# Swap by Swap: A Minibinder for a YbaB/EbfC Family DNA-Binding Protein

The target is a YbaB/EbfC family DNA-binding protein from *Actinomadura logoneensis*.

Target sequence: MPIDTTEMFEELDMDAIEREERLVRLLSEVTFEEHSRDGVISVTCDGWGELVDIQLKATPTRASETGDFGQEIVDLAARAASSARQHQDELKEQLNIFTGEY

Starting minibinder, the first current lead: MSIRELFKEKLKEIKKDPKEFVKSGKYLDFYANMAKLALKMEDPETTAELLNEIAEEIVEIPEEVEKEE

Backbone model:
């Protein structure tokens, strides 16, 4: 019986391989940065949405300021990752890479 | 080792010279590094809780420096 079609397709489809390699290169060249309103927190992820850097200009100086600080960092990271995901989707469409949504 | 255990061990070192820790800017670097680790290792809800807990303990460090005057 023939080899699994999925495996053979990936090994033999050079156009698909080249499109995936181009996607990987393009994603490796970009970052996405989000900032809090006051500019105290900056979060950066790479093209895959993986965390690259967090910059803080200050930390809370009073106990009343601590309850939301961690959540804001998490929210900024989620926004940066969302931007990366949107960019990934745009590149996949431009490169005719199957996304599997349908 | 959990992120909380790592924080507690580092906090012991920080308390040996809290004025230098605050003045040098290591306070900001330490919190940023802990945030990076938490974001990579935990789900978002756990990360937010942990970072809030760390922020609460870090806030006490500047107060201790002021009280030692």
């Amino acid at each position: 019986m023939p080899i699994d079609t999925t495996e053979m397709f990936e090994e033999l489809d050079m156009d698909a391989i080249e499109r995936e390699e181009r996607l990987v290169r393009l994603l490796s060249e970009v970052t996405f940065e989000e900032h809090s309103r006051d500019g105290v927190i900056s979060v950066t992820c790479d093209g895959w949405g993986e965390l690259v850097d967090i910059q803080l200009k200050a930390t809370p100086t009073r106990a009343s300021e601590t309850g939301d600080f961690g959540q804001e960092i998490v929210d900024l990271a989620a926004r940066a990752a969302s931007s990366a995901r949107q960019h990934q989707d745009e590149l996949k469409e431009q490169l005719n890479i199957f996304t599997g949504e349908y | 080792m959990s992120i909380r255990e790592l924080f507690k061990e580092k906090l012991k070192e920080i308390k040996k010279d809290p004025k230098e820790f605050v003045k040098s800017g290591k306070y900001l670097d330490f919190y940023a590094n802990m945030a990076k680790l938490a974001l990579k290792m935990e789900d978002p809800e756990t990360t937010a809780e942990l970072l809030n807990e760390i922020a609460e303990e870090i806030v006490e460090i500047p107060e201790e420096v002021e009280k030692e005057e």

Everything below is computed, not measured: a model predicted the structures, and the changes in binding come from scoring those predicted interfaces.

## Trial 1: K to N at position 36

The binder's K36 sits on helix 3. In the starting design it lay against the target's L51, D53 and I54, and its positive charge formed a salt bridge with the acidic D53. This variant put asparagine there.

The K to N variant is thought to leave this binder less able to bind the target. N36 kept only L51. Nearby, the binder's A32 picked up I54, while Y31 let go of T59. Asparagine is shorter than lysine and carries no charge, so lost reach and the lost salt bridge may both have contributed. The starting design stayed the current lead.

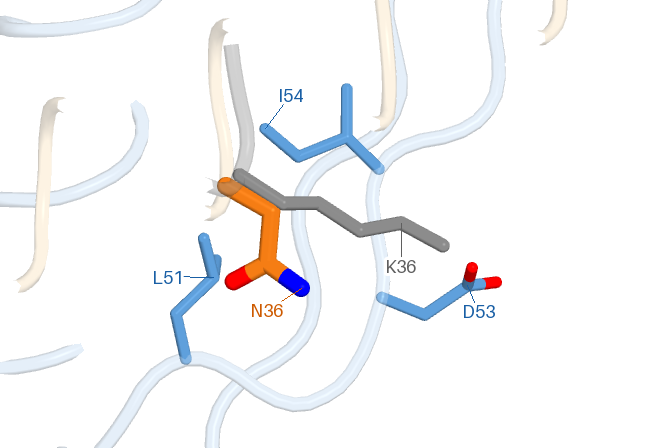
Close-up of K to N at position 36, with the old side chain in gray, the new one in orange and the target's L51, D53 and I54 in blue. Dashes in these pictures mark polar contacts in a single prediction; the text goes by what most predictions agree on, which may be fewer bonds.

## Trial 2: A to L at position 32, P to I at position 44

Two swaps came together. A32, on helix 3, is a small residue that rested on the target's L56. P44, at the helix 4 end of the binder, only just reached V74.

Carrying both swaps, the binder is predicted to be impaired in binding relative to the current lead. Each new side chain did find the target: L32 touched Q55 and L56, and I44 settled on V74. But K36 lost its packing against L51, D53 and I54. The bulkier leucine at 32 may have crowded that neighborhood, though the pairing leaves the blame unassigned. The lead did not change.

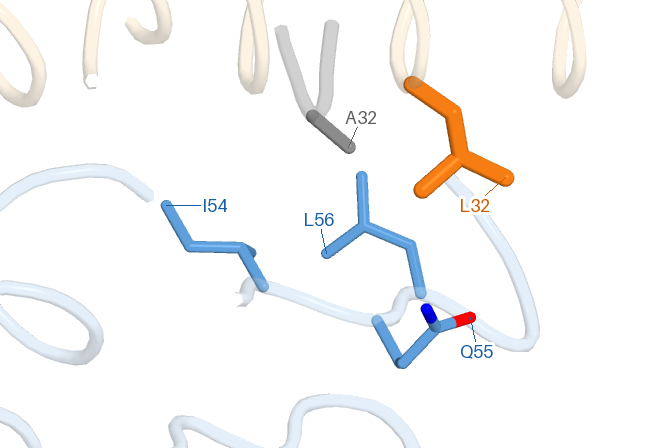
Close-up of A to L at position 32, with the target's I54, Q55 and L56.

## Trial 3: A to M at position 32, V to L at position 59

Position 32 was varied again, this time to methionine, starting from the same alanine on L56. The second swap was on helix 4, where V59 packed against the target's P60, T61 and R62.

The predicted effect of this pair on binding was detrimental. M32 touched I54 and Q55 but no longer L56. L59 held P60 and gained T66, yet gave up T61 and R62. Contacts also thinned elsewhere: L28 lost A58, Y31 lost T59 and E56 lost T66. Both new side chains are greasy, so the likelier problem is size and shape rather than polarity. The starting design remained the lead.

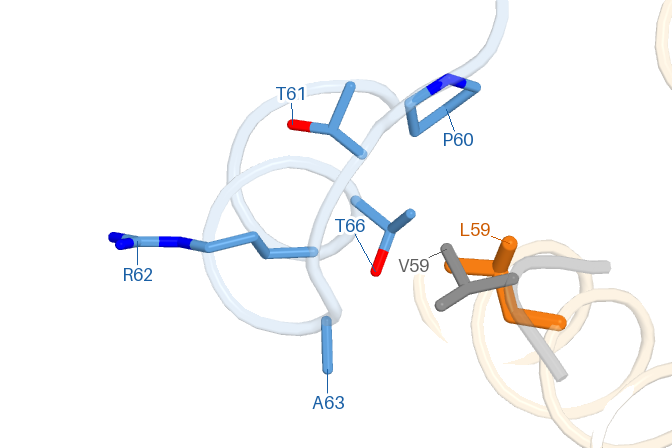
Close-up of V to L at position 59, with the target's P60, T61, R62, A63 and T66.

## Trial 4: A to M at position 35, L to V at position 51

A35, on helix 3, came only lightly near the target's I54 and I73. L51, on helix 4, packed on G70 and I73. This variant enlarged the first side chain and trimmed the second.

Binding by this variant was predicted to trail that of the current lead. The model could not place the complex with any confidence, so there are no new contacts to read. A longer side chain at 35 and a shorter one at 51 could each upset the fit around I73, but nothing here separates them. The lead stood.

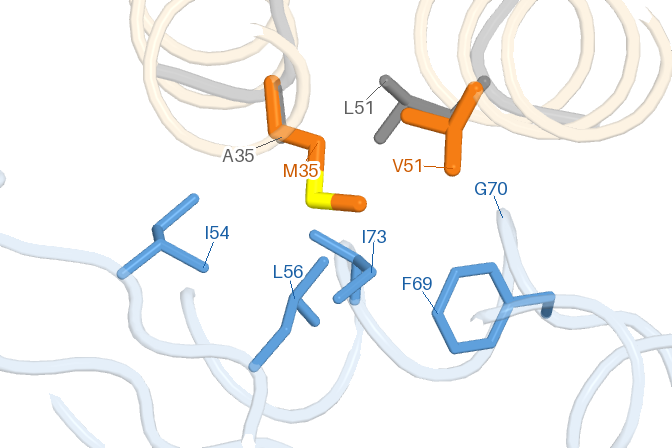
Close-up of A to M at position 35 and L to V at position 51, with the target's I54, L56, F69, G70 and I73.

## Trial 5: E to L at position 56, V to I at position 59

Both positions are on helix 4. E56, an acidic residue, leaned on the target's T66, and V59 again covered P60, T61 and R62. Leucine replaced the glutamate, and isoleucine the valine.

The paired variant is thought to leave this binder better able to bind the target. L56 kept T66 and added A63, while I59 held the same three residues as before. N52 gained a hydrogen bond to T66 and packed on it, but lost its hydrogen bond to the backbone of G70. Y27 and A48 lost their packing on T59 and Q71. Replacing a charged side chain with a greasy one beside A63 probably suits the surface, though the two swaps share the credit. This variant became the current lead, with L56 and I59 carried forward.

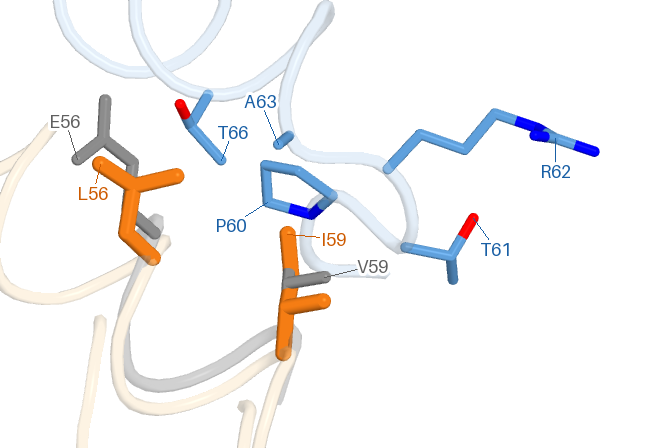
Close-up of E to L at position 56 and V to I at position 59, with the target's P60, T61, R62, A63 and T66.

## Trial 6: Y to F at position 31, I to V at position 59

Y31, on helix 3, sat among the target's L56, T59, F69 and I73. Phenylalanine is the same ring without the hydroxyl. The second swap returned position 59 to valine, replacing the isoleucine on P60, T61 and R62.

Carrying these swaps, the binder is predicted to be badly impaired in binding relative to the current lead. Oddly, F31 kept all four of its contacts, and V59 kept its three and added T66. The visible losses were at N52, which no longer hydrogen-bonded to T66 or packed on T66 and G67. The missing hydroxyl may matter, but the contacts do not account for so large a drop. The lead from trial 5 stayed.

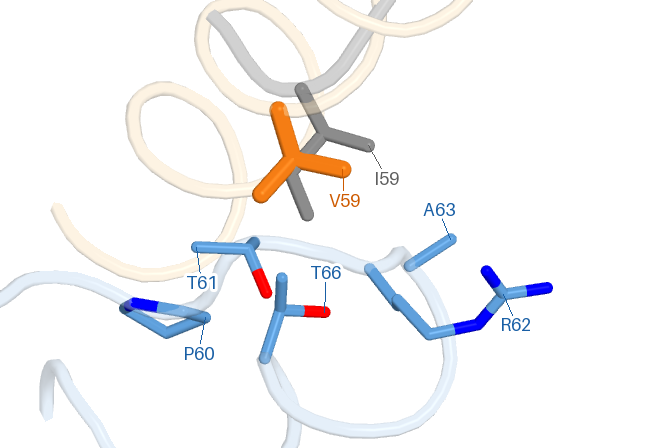
Close-up of I to V at position 59, with the target's P60, T61, R62, A63 and T66.

## Trial 7: Y to S at position 27, I to D at position 59

Y27, on helix 3, now only grazed the target's T59. I59 was still packed on P60, T61 and R62. Here the first became a small polar serine and the second a charged aspartate.

The effect of this pair on binding was predicted to be strongly detrimental. S27 grazed T59 much as the tyrosine had, but D59 was left with only a glancing approach to T61. A48 regained Q71 and N52 regained the G70 backbone, while L28 lost K57, Y31 lost T59 and A32 traded L56 for I54. A short, charged side chain is a poor substitute for greasy packing, which is the likeliest reason, though position 27 changed too. The lead was unchanged.

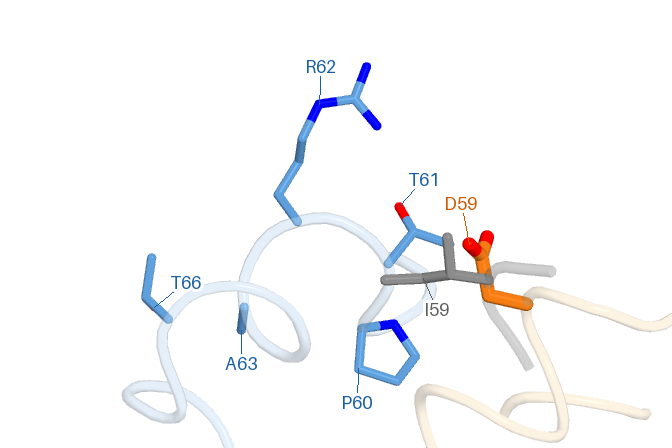
Close-up of I to D at position 59, with the target's P60, T61, R62, A63 and T66.

## Trial 8: Y to L at position 31, I to Q at position 59

The same two helices were altered again. Y31 still met L56, T59, F69 and I73, and I59 still met P60, T61 and R62. Leucine removed the aromatic ring at 31, and glutamine made 59 polar but uncharged.

Binding by this variant was predicted to trail that of the current lead. L31 held only L56. Q59 exchanged its packing for a hydrogen bond to T66, while N52 lost its own contacts with T66 and A55 came away from it as well. New packing by Y27 on T59, L39 on I73 and A48 on Q71 evidently did not compensate. Losing the broad aromatic surface at 31 is a plausible cause, alongside the lost packing at 59. The lead held.

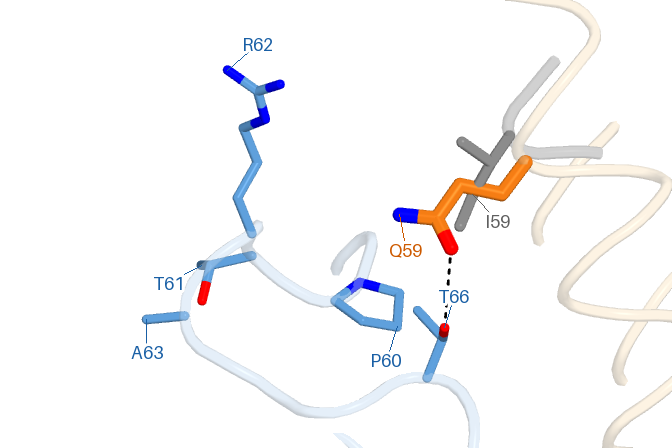
Close-up of I to Q at position 59, with the target's P60, T61, R62, A63 and T66.

## Trial 9: L to F at position 28, P to Y at position 44

L28, on helix 3, packed on the target's L56, K57 and A58. P44 still lay only at the edge of V74. Both were exchanged for large aromatic residues.

The paired variant is thought to leave this binder far less able to bind the target. The model gave no trustworthy placement, so the fate of the old contacts is unknown. Two bulky rings may simply have been too much to fit, but which one did the harm cannot be told. The lead from trial 5 carried on.

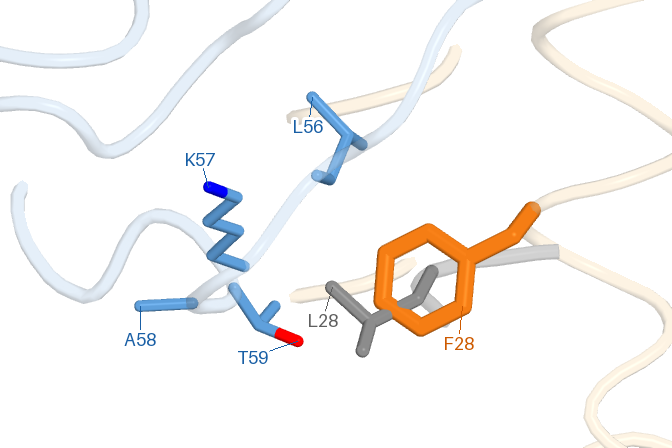
Close-up of L to F at position 28, with the target's L56, K57, A58 and T59.

## Trial 10: Y to A at position 31, A to M at position 32

These neighbors on helix 3 were changed together. Y31 contacted L56, T59, F69 and I73, and A32 rested on L56. The variant moved the bulk from one position to the next.

Carrying both swaps, the binder is predicted to be severely impaired in binding relative to the current lead. Again the model offered no reliable pose. Alanine at 31 is far too small to replace the tyrosine's contacts, which likely hurt, though methionine at 32 may have added to the damage. The lead remained in place.

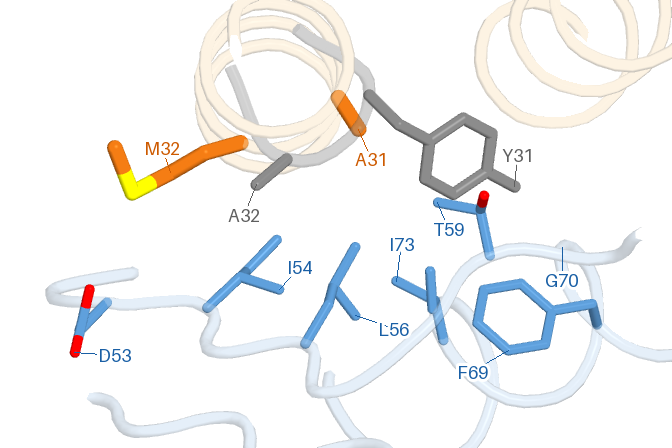
Close-up of Y to A at position 31 and A to M at position 32, laid onto the earlier design's pose, with the target's D53, I54, L56, T59, F69, G70 and I73.

## Trial 11: L to F at position 50

This was a single swap on helix 4. L50 had no lasting contact with the target, and phenylalanine is a larger, aromatic replacement.

The effect of L to F on binding was predicted to be detrimental. F50 did not reach the target either. Around it, A48 gained Q71 and N52 gained a hydrogen bond to the G70 backbone, but N52 lost its hydrogen bond to T66. That mixed exchange does not clearly explain the result. The extra bulk may have disturbed the binder itself. The lead stayed as it was.

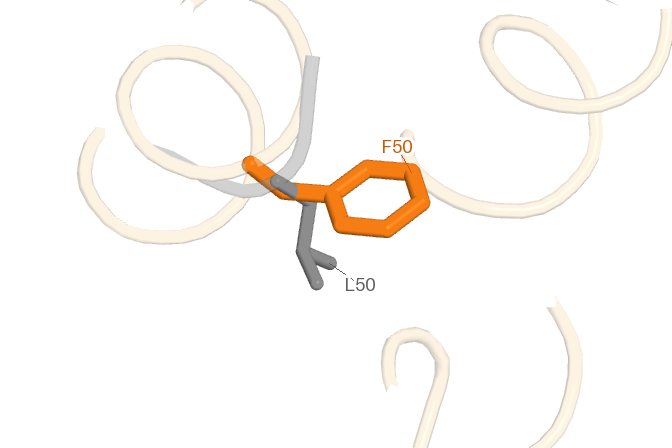
Close-up of L to F at position 50, where no target residue lies close enough to be drawn.

## Trial 12: L to I at position 28, K to F at position 36

L28 packed on L56, K57 and A58. K36, the position varied in trial 1, now lay on the target's L51 and I54. Isoleucine is a close relative of leucine, whereas phenylalanine replaces a charged chain with an aromatic ring.

Binding by this variant was predicted to surpass that of the current lead. F36 covered L51, V52, D53 and I54. I28 kept L56 and A58 and exchanged K57 for T59. L39 gained I54, and the side chain of K40 formed a hydrogen bond to the backbone of L51. A broad greasy ring probably suits the L51, V52 and I54 surface, though the swap at 28 came with it. This variant became the current lead, carrying I28 and F36 forward.

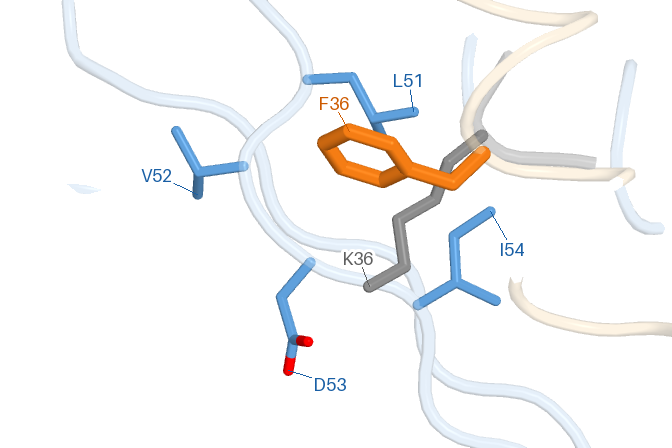
Close-up of K to F at position 36, with the target's L51, V52, D53 and I54.

## Trial 13: E to K at position 60

E60, on helix 4, had no steady contact with the target. Lysine reversed its charge.

The E to K variant is thought to leave this binder just as able to bind the target. K60 made no steady contact either, which fits a position that does little at the interface. The lead from trial 12 was kept, with its glutamate.

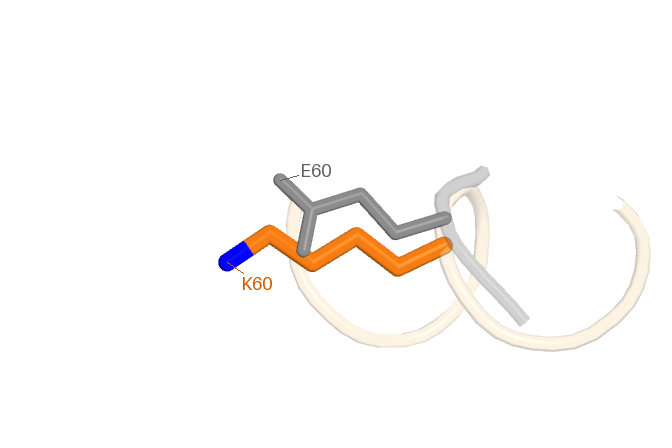
Close-up of E to K at position 60, where no target residue lies close enough to be drawn.

## Trial 14: I to A at position 3, N to S at position 52

I3, on helix 1, did not contact the target. N52, on helix 4, was busy: it hydrogen-bonded to T66 and to the backbone of G67, and packed on both residues. Both replacements are smaller.

Carrying these swaps, the binder is predicted to be improved in binding relative to the current lead. S52 kept the hydrogen bond to T66 but shed the other contacts, and L39 lost I54. Fewer contacts do not explain a better result, and neither swap was tested alone. Serine is at least small and polar enough to keep the T66 bond. This variant took over as the current lead, with A3 and S52.

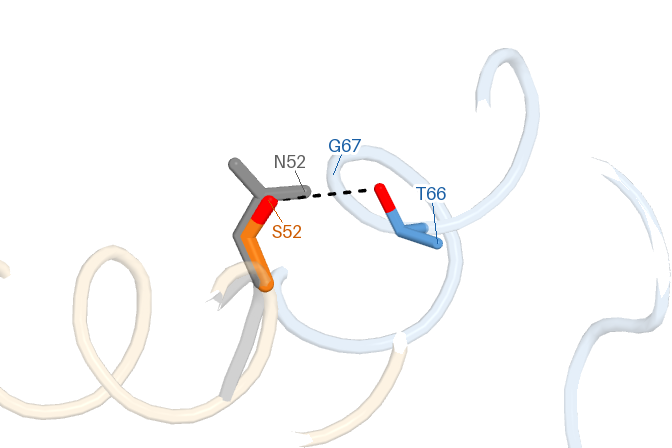
Close-up of N to S at position 52, with the target's T66 and G67.

## Trial 15: Y to G at position 27, Y to W at position 31

Y27 still only skirted T59, while Y31 remained among L56, T59, F69 and I73. Glycine removed the first side chain entirely, and tryptophan enlarged the second.

The effect of this pair on binding was predicted to be strongly detrimental. W31 kept L56, T59 and F69 but lost I73. A32 lost L56, F36 lost I54 and K40 lost its bond to the L51 backbone. A48 gained Q71, and S52 gained hydrogen bonds to the backbones of T66 and G67. The larger ring may have pushed helix 3 out of its fit, but glycine at 27 could also be at fault. The lead from trial 14 stayed.

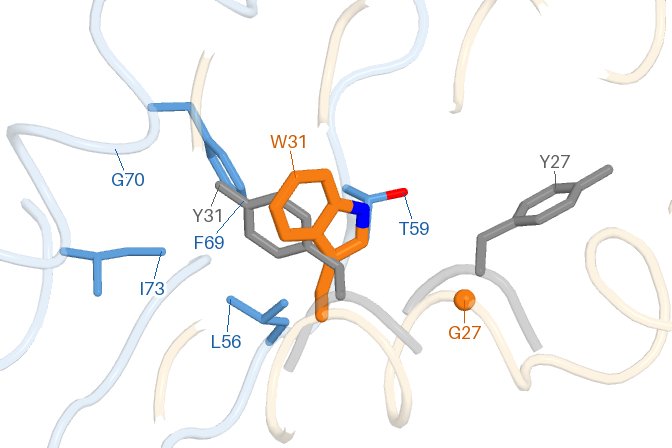
Close-up of Y to G at position 27 and Y to W at position 31, with the target's L56, T59, F69, G70 and I73.

## Trial 16: P to K at position 62

P62, near the end of the binder on helix 4, made no steady contact with the target. Lysine is longer, flexible and positively charged.

Binding by the P to K variant was predicted to surpass that of the current lead. K62 came only fleetingly near T61, too little to explain the gain. Since this swap was made alone, the predicted benefit belongs to it, even if the cause is unclear. It became the current lead.

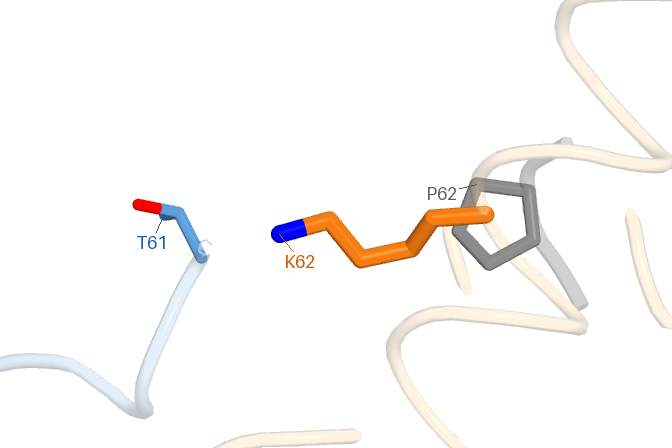
Close-up of P to K at position 62, with the target's T61.

## Trial 17: K to E at positions 8 and 26

K8, on helix 1, and K26, on helix 3, both lacked steady contact with the target. Each was changed from a positive to a negative residue.

The double variant is thought to leave this binder just as able to bind the target. Neither glutamate reached the target, and the one listed loss was L56's packing on T66. Charge at these two positions appears to matter little. The lead from trial 16 was retained.

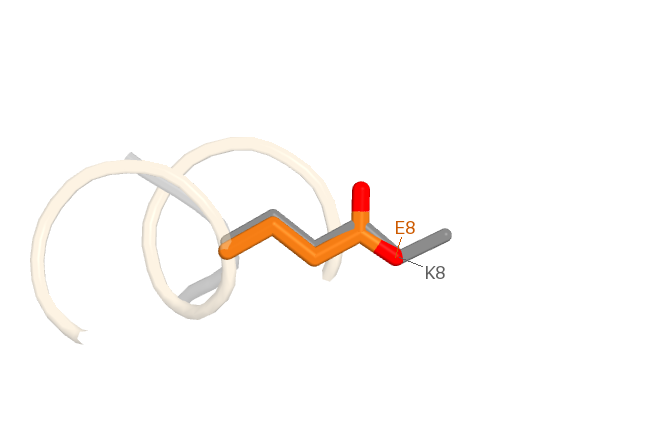
Close-up of K to E at position 8, where no target residue lies close enough to be drawn.

## The final design

The best design overall was the trial 16 variant. It differs from the start by A3, I28, F36, S52, L56, I59 and K62, and is predicted to bind far better than the starting design. The model is confident in its interface, but whether it really binds is unknown.

Final sequence: MSARELFKEKLKEIKKDPKEFVKSGKYIDFYANMAFLALKMEDPETTAELLSEIALEIIEIKEEVEKEE

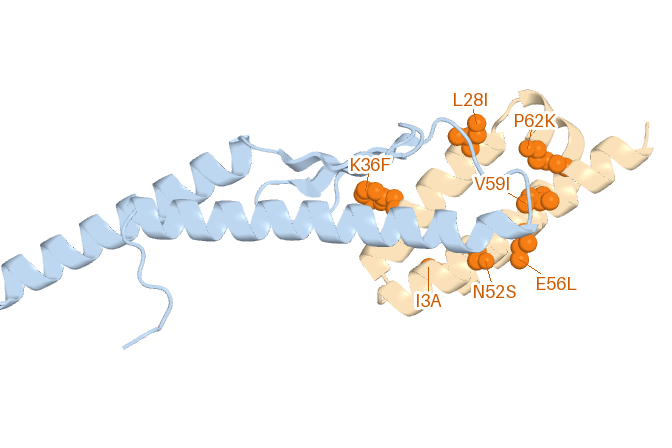
The whole final complex, with the target in pale blue, the binder in pale orange and the side chains that differ from the start as orange spheres.

## What this target wants from a binder

The predictions favor a mostly greasy face built from helices 3 and 4. On helix 3, the binder's Y31 is the centerpiece, meeting the target's L56, T59, F69 and I73. Phenylalanine, leucine, alanine and tryptophan all fared worse there, always alongside another swap, so tyrosine is the cautious choice. Next to it, position 32 seems to want a small residue: leucine and methionine both came with weaker predictions, again in pairs. Position 28 accepted isoleucine in a better design, while phenylalanine appeared in a much worse one.

Position 36 faces L51, V52, D53 and I54. Asparagine, tested alone, was worse than lysine, and phenylalanine came with a gain, which points to a side chain with reach and preferably a broad greasy surface.

On helix 4, leucine at 56 and isoleucine at 59 arrived together in a better design, covering A63 and T66, and P60, T61 and R62. At 59, every departure from isoleucine was in a worse pair, and aspartate, which lost nearly all its contact, is best avoided. A small polar serine at 52 can keep a hydrogen bond to T66. Leucine at 51, packed on G70 and I73, is worth leaving alone, since the variant that shortened it lost its confident pose.

Away from the contacts, charge changes at 8, 26 and 60 made little predicted difference. Yet distance is no guarantee of safety: phenylalanine at 50 hurt without touching the target, and lysine at 62 helped while hardly reaching it. The broad lesson is to fill the greasy surface with side chains of the right size, avoid charge or excess bulk in its middle, and test distant positions one at a time.